Fitting an antibody to an ANTAR domain-containing protein

A binder at this site has to deal with hydrophobic side chains set among acidic and basic ones, spread over helices and loops. Covering the hydrophobic surface can be favorable, but any charge buried along with it loses water and needs a new partner. The target is an ANTAR domain-containing protein from Mycobacteriaceae, and the binder is an antibody Fv. All structures and outcomes here are computed predictions, and none comes from an assay.

Target sequence: MTQVDRRADPDSRRVIDLAIGILMGLRGCSEGEAFDDLVDAVHETGIGPAGLAAALTHVVGGKGERVAHQSEVIRVWGHLLTTRSGLRDRDHLN

Starting design: VH: EVQLVESGGGLVQPGGSLRLSCAASGFTDDYYEIHWVRQAPGKGLEWVASIRFFPIRTSYADSVKGRFTISADTSKNTAYLQMNSLRAEDTAVYYCARGANEDEFPLWDFAYWGQGTLVTVSS VL: DIQMTQSPSSLSASVGDRVTITCRASQSIGNRLAWYQQKPGKAPKLLIYSASSLQSGVPSRFSGSRSGTDFTLTISSLQPEDFATYYCQQFGFGPRIWTFGQGTKVEIK

The predicted pose of the binder on its target:
Amino acid sequence: MTQVDRRADPDSRRVIDLAIGILMGLRGCSEGEAFDDLVDAVHETGIGPAGLAAALTHVVGGKGERVAHQSEVIRVWGHLLTTRSGLRDRDHLN
Amino acid sequence: EVQLVESGGGLVQPGGSLRLSCAASGFTDDYYEIHWVRQAPGKGLEWVASIRFFPIRTSYADSVKGRFTISADTSKNTAYLQMNSLRAEDTAVYYCARGANEDEFPLWDFAYWGQGTLVTVSS
Amino acid sequence: DIQMTQSPSSLSASVGDRVTITCRASQSIGNRLAWYQQKPGKAPKLLIYSASSLQSGVPSRFSGSRSGTDFTLTISSLQPEDFATYYCQQFGFGPRIWTFGQGTKVEIK
């Protein structure tokens, strides 16, 4: 069996940890529960954990700029985001 | 080479105890999550217990809750399944399994499996 | 608990046949489903994760799909090495619980 090298990008670890902290705050849950929430989202969306974490961090902390996977983040976590952050800027302006 | 190797199976009487070990090698990530899955002779697969070491979380199937305890020693890359009050229906091959890692983040699909260790509970 | 009802329990097929195996979840589980192959005397092997994502190293003749709570594993052209037992598995929805279907044995016709 070929050895699998899964060395992470240092930025990937950082952004995953940020996302776990964000989920703890949004849900009022433990670190373990937030970790489970991110794992669950990876399996629900098919998007890798670093990609989802980066998108969530940008959606929560950004100024309404569009980012990769934004629609999936909103689909998975949007019910938490509309009441606790500045995501109103990302609503329809029609 | 990534490997999971189970050990500690054997013959035990009803009401007895046994401890299984799952030794992991060749994995290069910091996240550790191990699952135990069993298969009775001629039967299907049954999930038994799971442990994630950081952040710590344990989970058990109802059929083993209160009788089995999962633990791990991350310094040895080893998970353990302590099985107490064993019953005939606990007779099975016990596999350990681990999810794929992506970005050093363990997932819940069982991408890696050991060879299994047989536990026989019989008088 | 979530029940996974897998069908058929067995089937007979010839090399080259298209094979379809289904799993039904007793409630909505989203895409939280995996498919495994198991040959006699061997540990299971992951084929499909997240309902439709092909595991690395698995031949492209395997595919997974979802319609609501119904999940399908398809082998587009059965090969001699594909005669095995197949299991679906739901994972992680709500509490941390993993549930396997009963299995489907694919036999040579």

Numbering runs sequentially along each chain, not by an antibody scheme. Binder residues are marked heavy or light, and unmarked residues belong to the target. Each trial makes swaps in the baseline, the best design so far, and is compared with it.

Trial 1 is heavy Y31D in CDR-H1, where the tyrosine rests against target F35. Predicted binding is essentially unchanged, and the baseline stays. The aspartate forms a salt bridge with R13, but heavy D30 loses its own bridge to that arginine, so one charge pair seems simply to replace another.

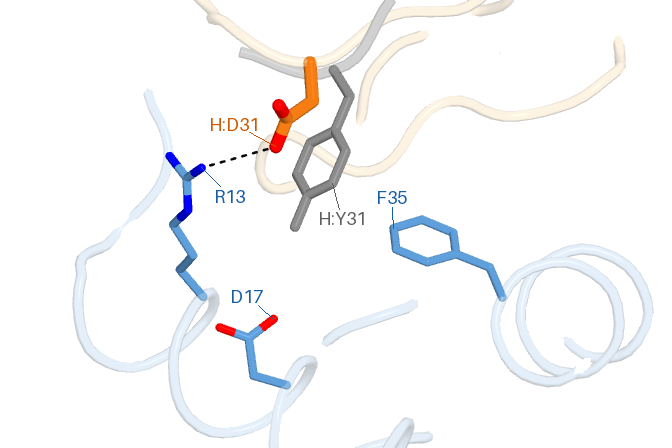
Heavy Y31D with target R13, D17 and F35, showing the old side chain in gray, the new in orange and target residues in blue. Dashes in these pictures mark polar contacts in a single prediction; the text counts only contacts that most of the models share.

Trial 2 is heavy A100F + heavy L107Y + light R32Y. In CDR-H3, the alanine has no steady contact and the leucine touches V42 and H43, while the CDR-L1 arginine pairs with D40 and E44. The calculation strongly disfavors the set. The model cannot place this variant reliably, so added bulk and the removed positive charge are only possible causes.

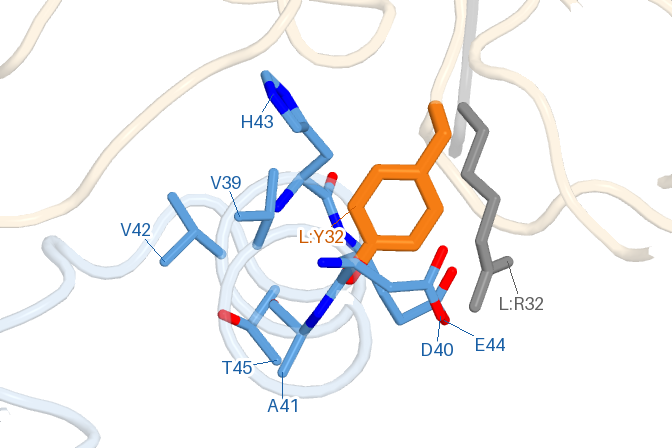
Light R32Y, overlaid on the earlier pose, with target V39 through T45.

Trial 3 is heavy F105I + heavy A111E + light R32K. The CDR-H3 phenylalanine lies on a hydrophobic patch of I16, F35, L38, V39 and P49, the alanine has no stable partner, and the arginine bridges D40 and E44. Predicted binding is greatly improved, and all three swaps enter the baseline. Heavy I105 keeps I16, F35 and P49, light K32 pairs with D40 and touches H43, and heavy E111 makes no steady contact. A smaller, branched side chain may suit the patch, though the credit cannot be divided.

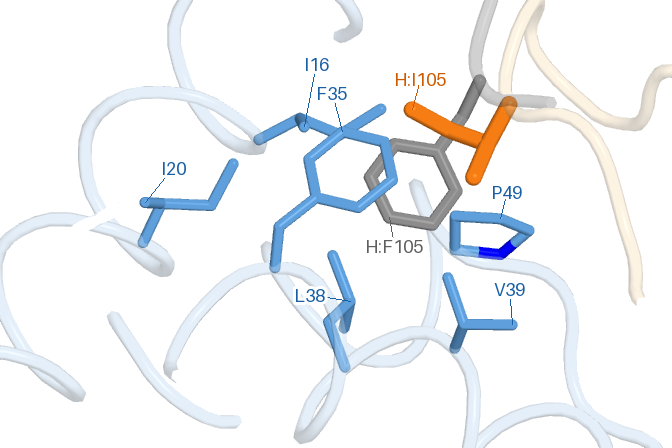
Heavy F105I with target I16, I20, F35, L38, V39 and P49.

Trial 4 is heavy N101T + heavy L107G, both in CDR-H3. The asparagine has no lasting contact, and the leucine now only grazes V39, V42 and H43. By the model, this variant is much less likely to bind. The threonine finds no partner, the glycine brushes H43, and heavy D103 loses its hold on A50. Since little direct contact is removed, a change in loop shape or flexibility is a plausible cause.

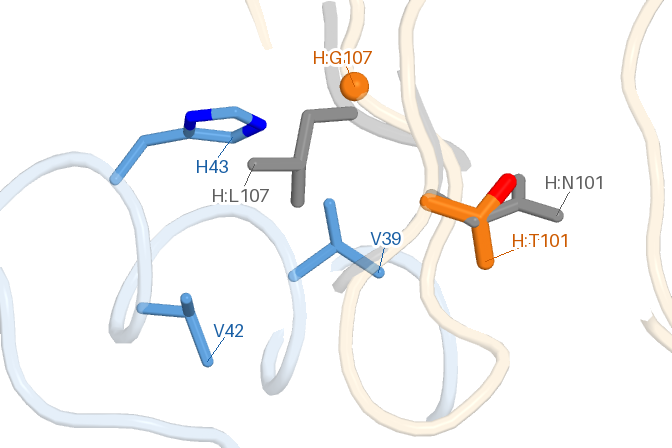
Heavy N101T + heavy L107G with target V39, V42 and H43.

Trial 5 is heavy L107G + heavy W108I + heavy D109Y. Beside the lightly engaged leucine, the tryptophan spans D36, V39, D40 and H43, and the aspartate touches H43. Predicted binding is sharply reduced. The pose shifts, and among the new residues only the isoleucine holds a contact, with H43. The loop probably loses both covering surface and support.

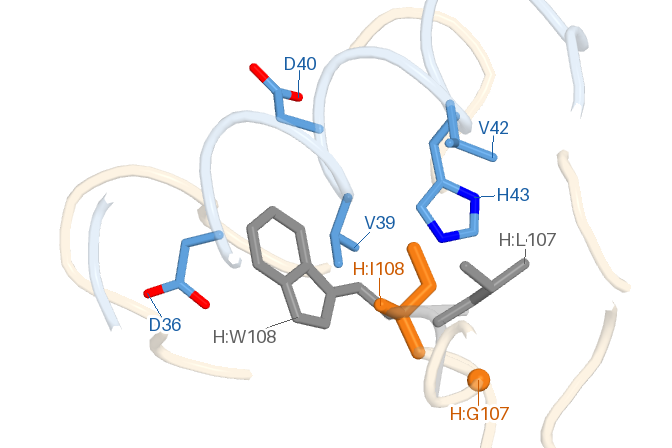
Heavy L107G + heavy W108I with target D36, V39, D40, V42 and H43.

Trial 6 is heavy D103Y + light G92P + light R96L. The aspartate touches P49 and hydrogen bonds to the A50 backbone. In CDR-L3, the glycine skims D40 and the arginine pairs with D36. This combination is heavily disfavored by the calculation. No dependable pose emerges, though removing polar partners while constraining a loop with proline could be costly.

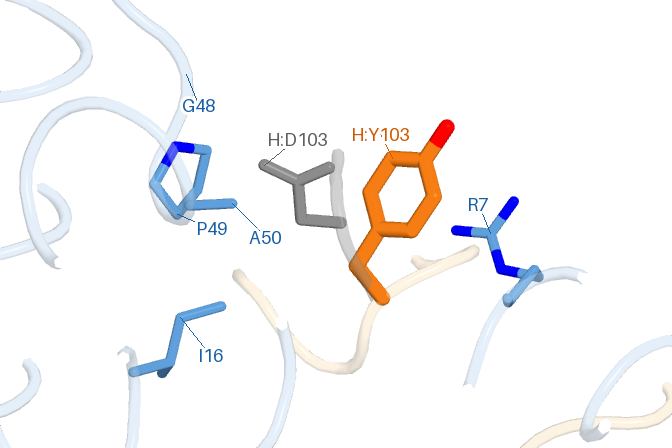
Heavy D103Y, overlaid on the earlier pose, with target R7, I16, G48, P49 and A50.

Trial 7 is heavy F53L + heavy P55T in CDR-H2. The phenylalanine has no steady contact, while the proline lies against E31, G32 and F35. Predicted binding is improved, and both swaps are carried forward. The threonine hydrogen bonds to D36, offering a donor that proline lacks. The binder also shifts, bringing heavy V2 and heavy F27 onto V4 and breaking the bridge from heavy R57 to D36. The new bond may help, but its effect cannot be separated from the leucine or the new pose.

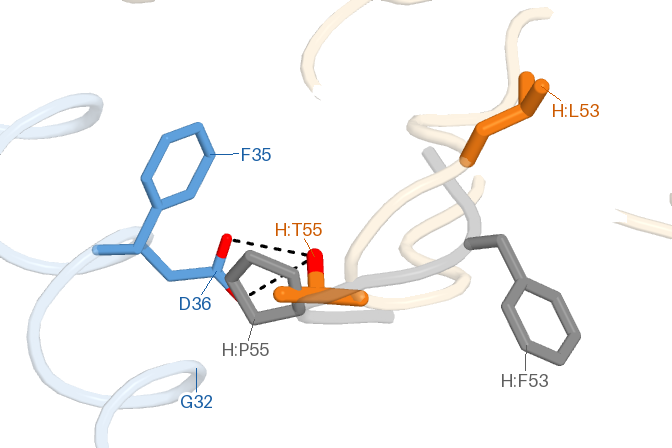
Heavy F53L + heavy P55T with target G32, F35 and D36, the old binder overlaid on the new pose.

Trial 8 is heavy E104G + heavy L107G + heavy W108I. In the shifted pose, the glutamate touches R13 and bonds through its backbone to D5, the leucine backbone bonds to H43, and the tryptophan covers V42, H43 and G46. The model finds this variant less likely to bind. Both glycines make only glancing contacts, and the isoleucine reaches just H43. Thinner packing is a likely cause, with no single swap isolated.

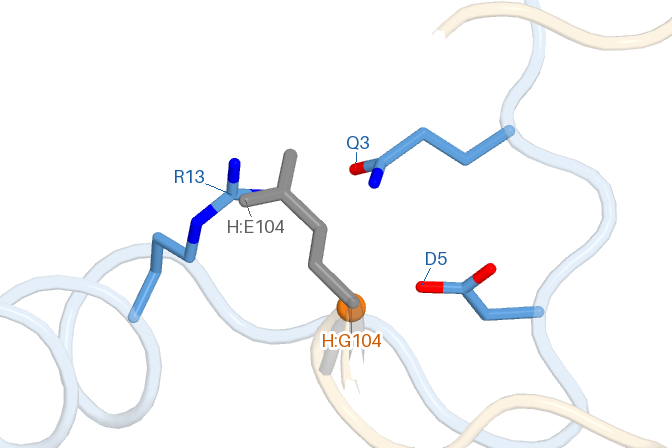
Heavy E104G with target Q3, D5 and R13.

Trial 9 repeats heavy Y31D on the current baseline, where the tyrosine still meets F35. Predicted binding is greatly reduced. The aspartate sits against F35 without the R13 bridge it made in trial 1, and CDR-H3 loses contacts with D5 and R7. A carboxylate here may be tolerable only when the pose supplies a positive partner.

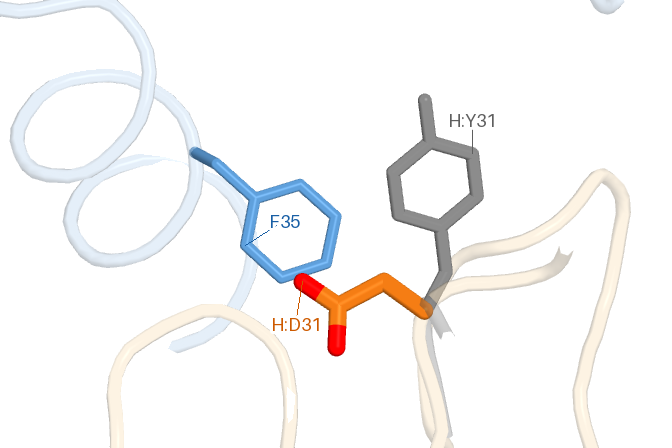
Heavy Y31D with target F35.

Trial 10 is heavy W108I alone, replacing the ring that lies over V42, H43 and G46. The calculation disfavors it. Isoleucine retains only H43, and contacts with V4 and D5 disappear elsewhere, although heavy R52 gains a bridge to D40. The broad indole apparently covers this helix end better than a compact side chain can.

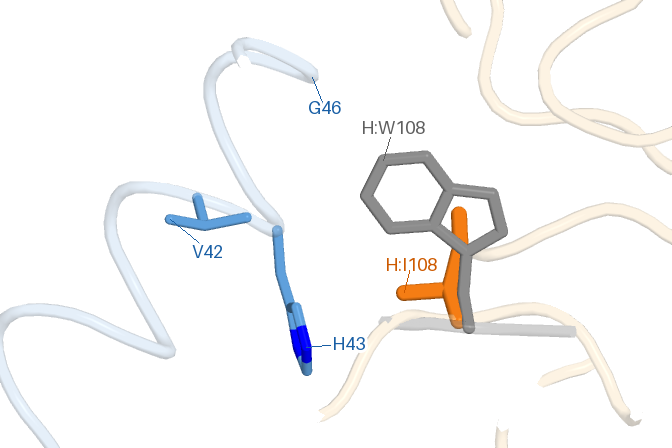
Heavy W108I with target V42, H43 and G46.

Trial 11 is heavy E104G alone, at the residue that touches R13 and bonds to D5 through its backbone. The swap is favored by the calculation and joins the baseline. Glycine keeps the D5 bond, heavy Y112 gains a hydrogen bond to the V4 backbone, and light R96 loses a bridge to D40. Dropping the side chain may let CDR-H3 settle against the target's N-terminal loop. In trial 8, the accompanying swaps probably masked this benefit.

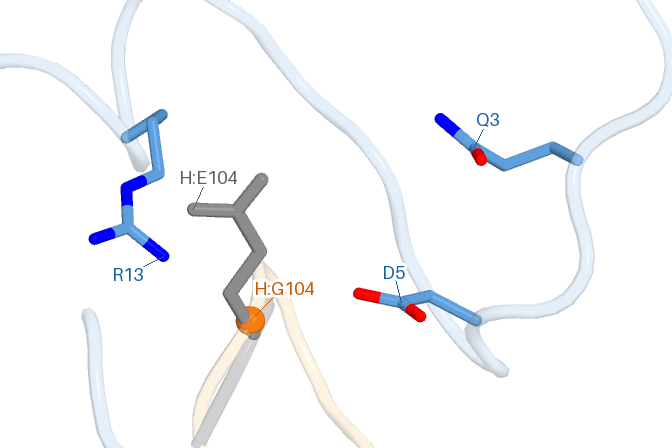
Heavy E104G with target Q3, D5 and R13.

Trial 12 is heavy P106I + heavy D109W. The proline contacts F35 and V39 and makes a backbone hydrogen bond to H43, while the aspartate pairs with R6. By the model, binding becomes far less likely. There is no trustworthy pose to inspect, but losing the proline's rigidity, the salt bridge or both could explain it.

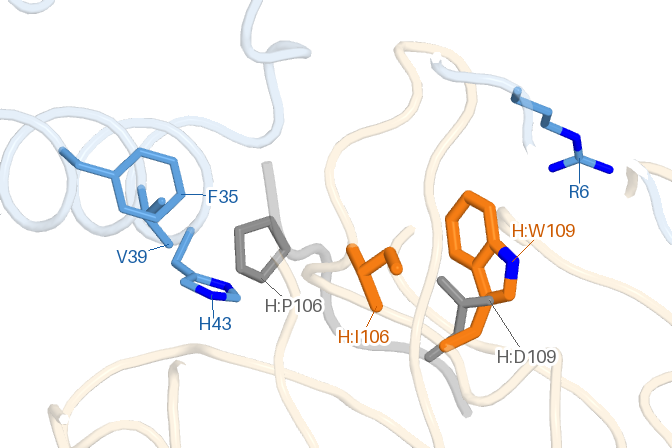
Heavy P106I + heavy D109W with target R6, F35, V39 and H43.

Trial 13 is heavy N101V + heavy E111A + light F93S. The asparagine touches D5 and shares a backbone hydrogen bond with R6, the glutamate now pairs with R6, and the CDR-L3 phenylalanine lies across D40, H43 and E44. Predicted binding is reduced. Valine preserves the asparagine's contacts, but alanine gives up the salt bridge and serine no longer reaches D40. Either loss could contribute.

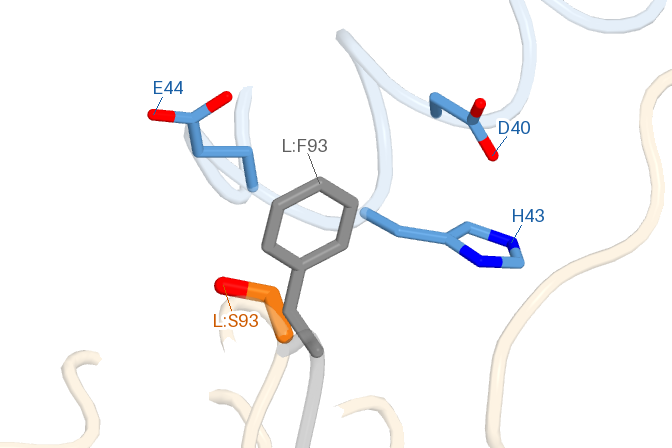
Light F93S with target D40, H43 and E44.

Trial 14 is heavy I105L, at the isoleucine seated on I16, F35, V39 and P49. The calculation strongly disfavors the swap. Leucine keeps those partners and adds L38, so the local contacts do not explain the result. Farther away, packing on V4 and the bridge from heavy R98 to D5 are lost. Moving the side chain's branch point may alter how the whole loop sits.

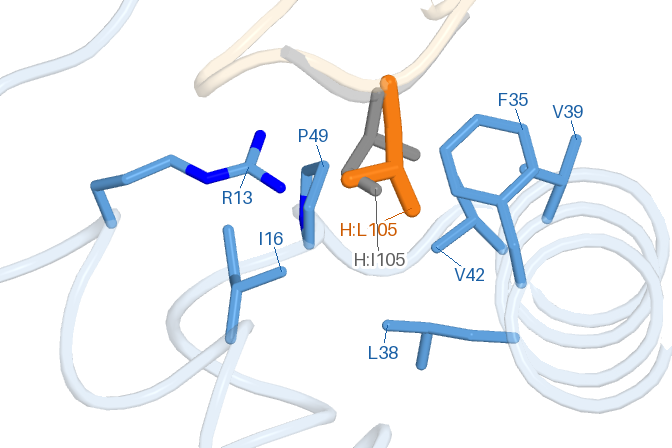
Heavy I105L with target R13, I16, F35, L38, V39, V42 and P49.

Trial 15 is heavy G104S + light F93G. The glycine bonds to D5, and the phenylalanine covers D40, H43 and E44. The variant is less likely to bind, by the model. Serine keeps the backbone bond, but light G93 has no steady contact and heavy Y112 loses its bond to V4. The missing ring, the added side chain or both may be responsible.

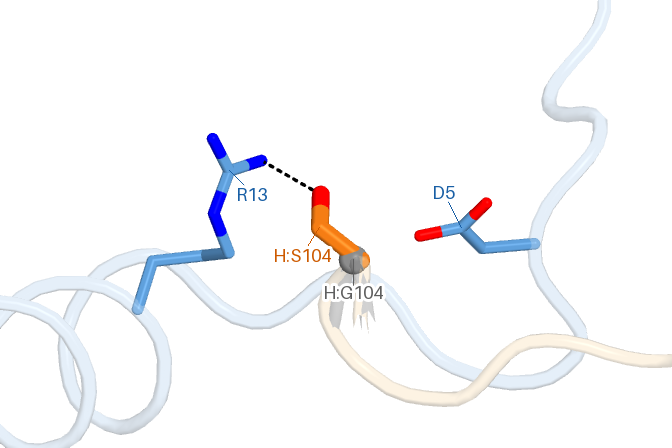
Heavy G104S with target D5 and R13.

Trial 16 is heavy Y31D + light F93A, replacing the rings that meet F35 and the D40, H43 and E44 surface, respectively. Predicted binding is reduced by a wide margin. The aspartate remains against F35, the alanine hardly reaches E44, and other contacts with V4, D5 and H43 drop away. This fits the earlier signs that both aromatic residues are useful in this pose.

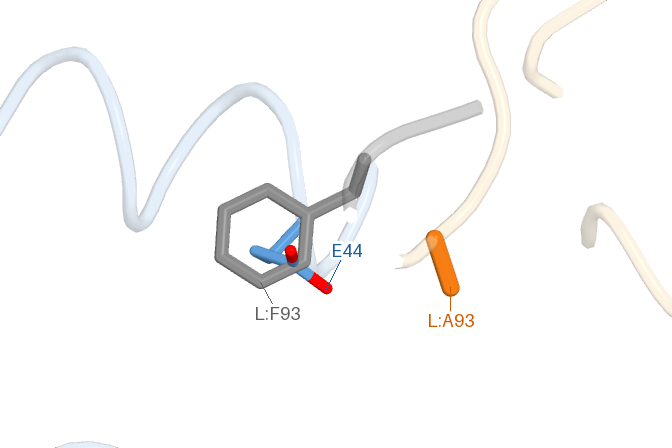
Light F93A with target E44, the old binder overlaid on the new pose.

The best design overall is the baseline from trial 11, carrying heavy F53L + heavy P55T + heavy E104G + heavy F105I + heavy A111E + light R32K. Its predicted binding is greatly improved over the start, and its interface is modelled with confidence.

Final design: VH: EVQLVESGGGLVQPGGSLRLSCAASGFTDDYYEIHWVRQAPGKGLEWVASIRLFTIRTSYADSVKGRFTISADTSKNTAYLQMNSLRAEDTAVYYCARGANEDGIPLWDFEYWGQGTLVTVSS VL: DIQMTQSPSSLSASVGDRVTITCRASQSIGNKLAWYQQKPGKAPKLLIYSASSLQSGVPSRFSGSRSGTDFTLTISSLQPEDFATYYCQQFGFGPRIWTFGQGTKVEIK

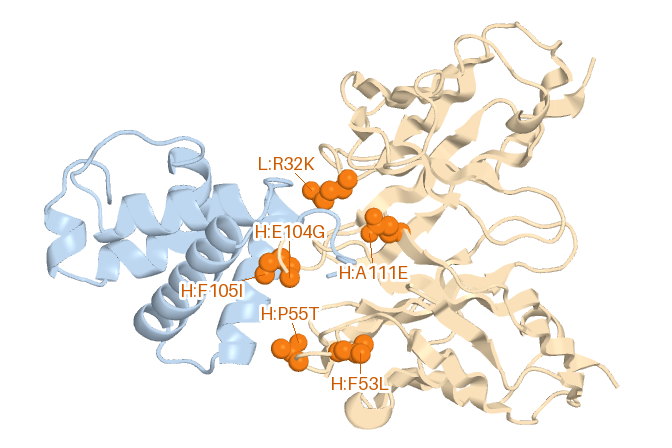
The whole final complex, with the target in pale blue, the binder in pale orange and side chains that differ from the start as orange spheres.

For this target, the predictions favor a CDR-H3 with closely fitted hydrophobic side chains. Heavy 105 prefers isoleucine to leucine on the I16, F35, V39 and P49 patch, and heavy 108 prefers tryptophan to isoleucine around H43. In the final pose, single swaps also support glycine over glutamate at heavy 104, where the backbone meets D5, and tyrosine over aspartate at heavy 31, beside F35.

With less certainty, because the swaps come in groups, the predictions favor keeping heavy P106 and heavy L107 to shape the loop, a hydrogen bond donor at heavy 55 for D36, and acids at heavy 109 and heavy 111 for R6. The same holds for lysine at light 32 and an aromatic ring at light 93, both near H43 and E44. They argue against glycine at heavy 107, an unpaired carboxylate against F35, and combinations that add bulk to CDR-H3 while removing salt bridges.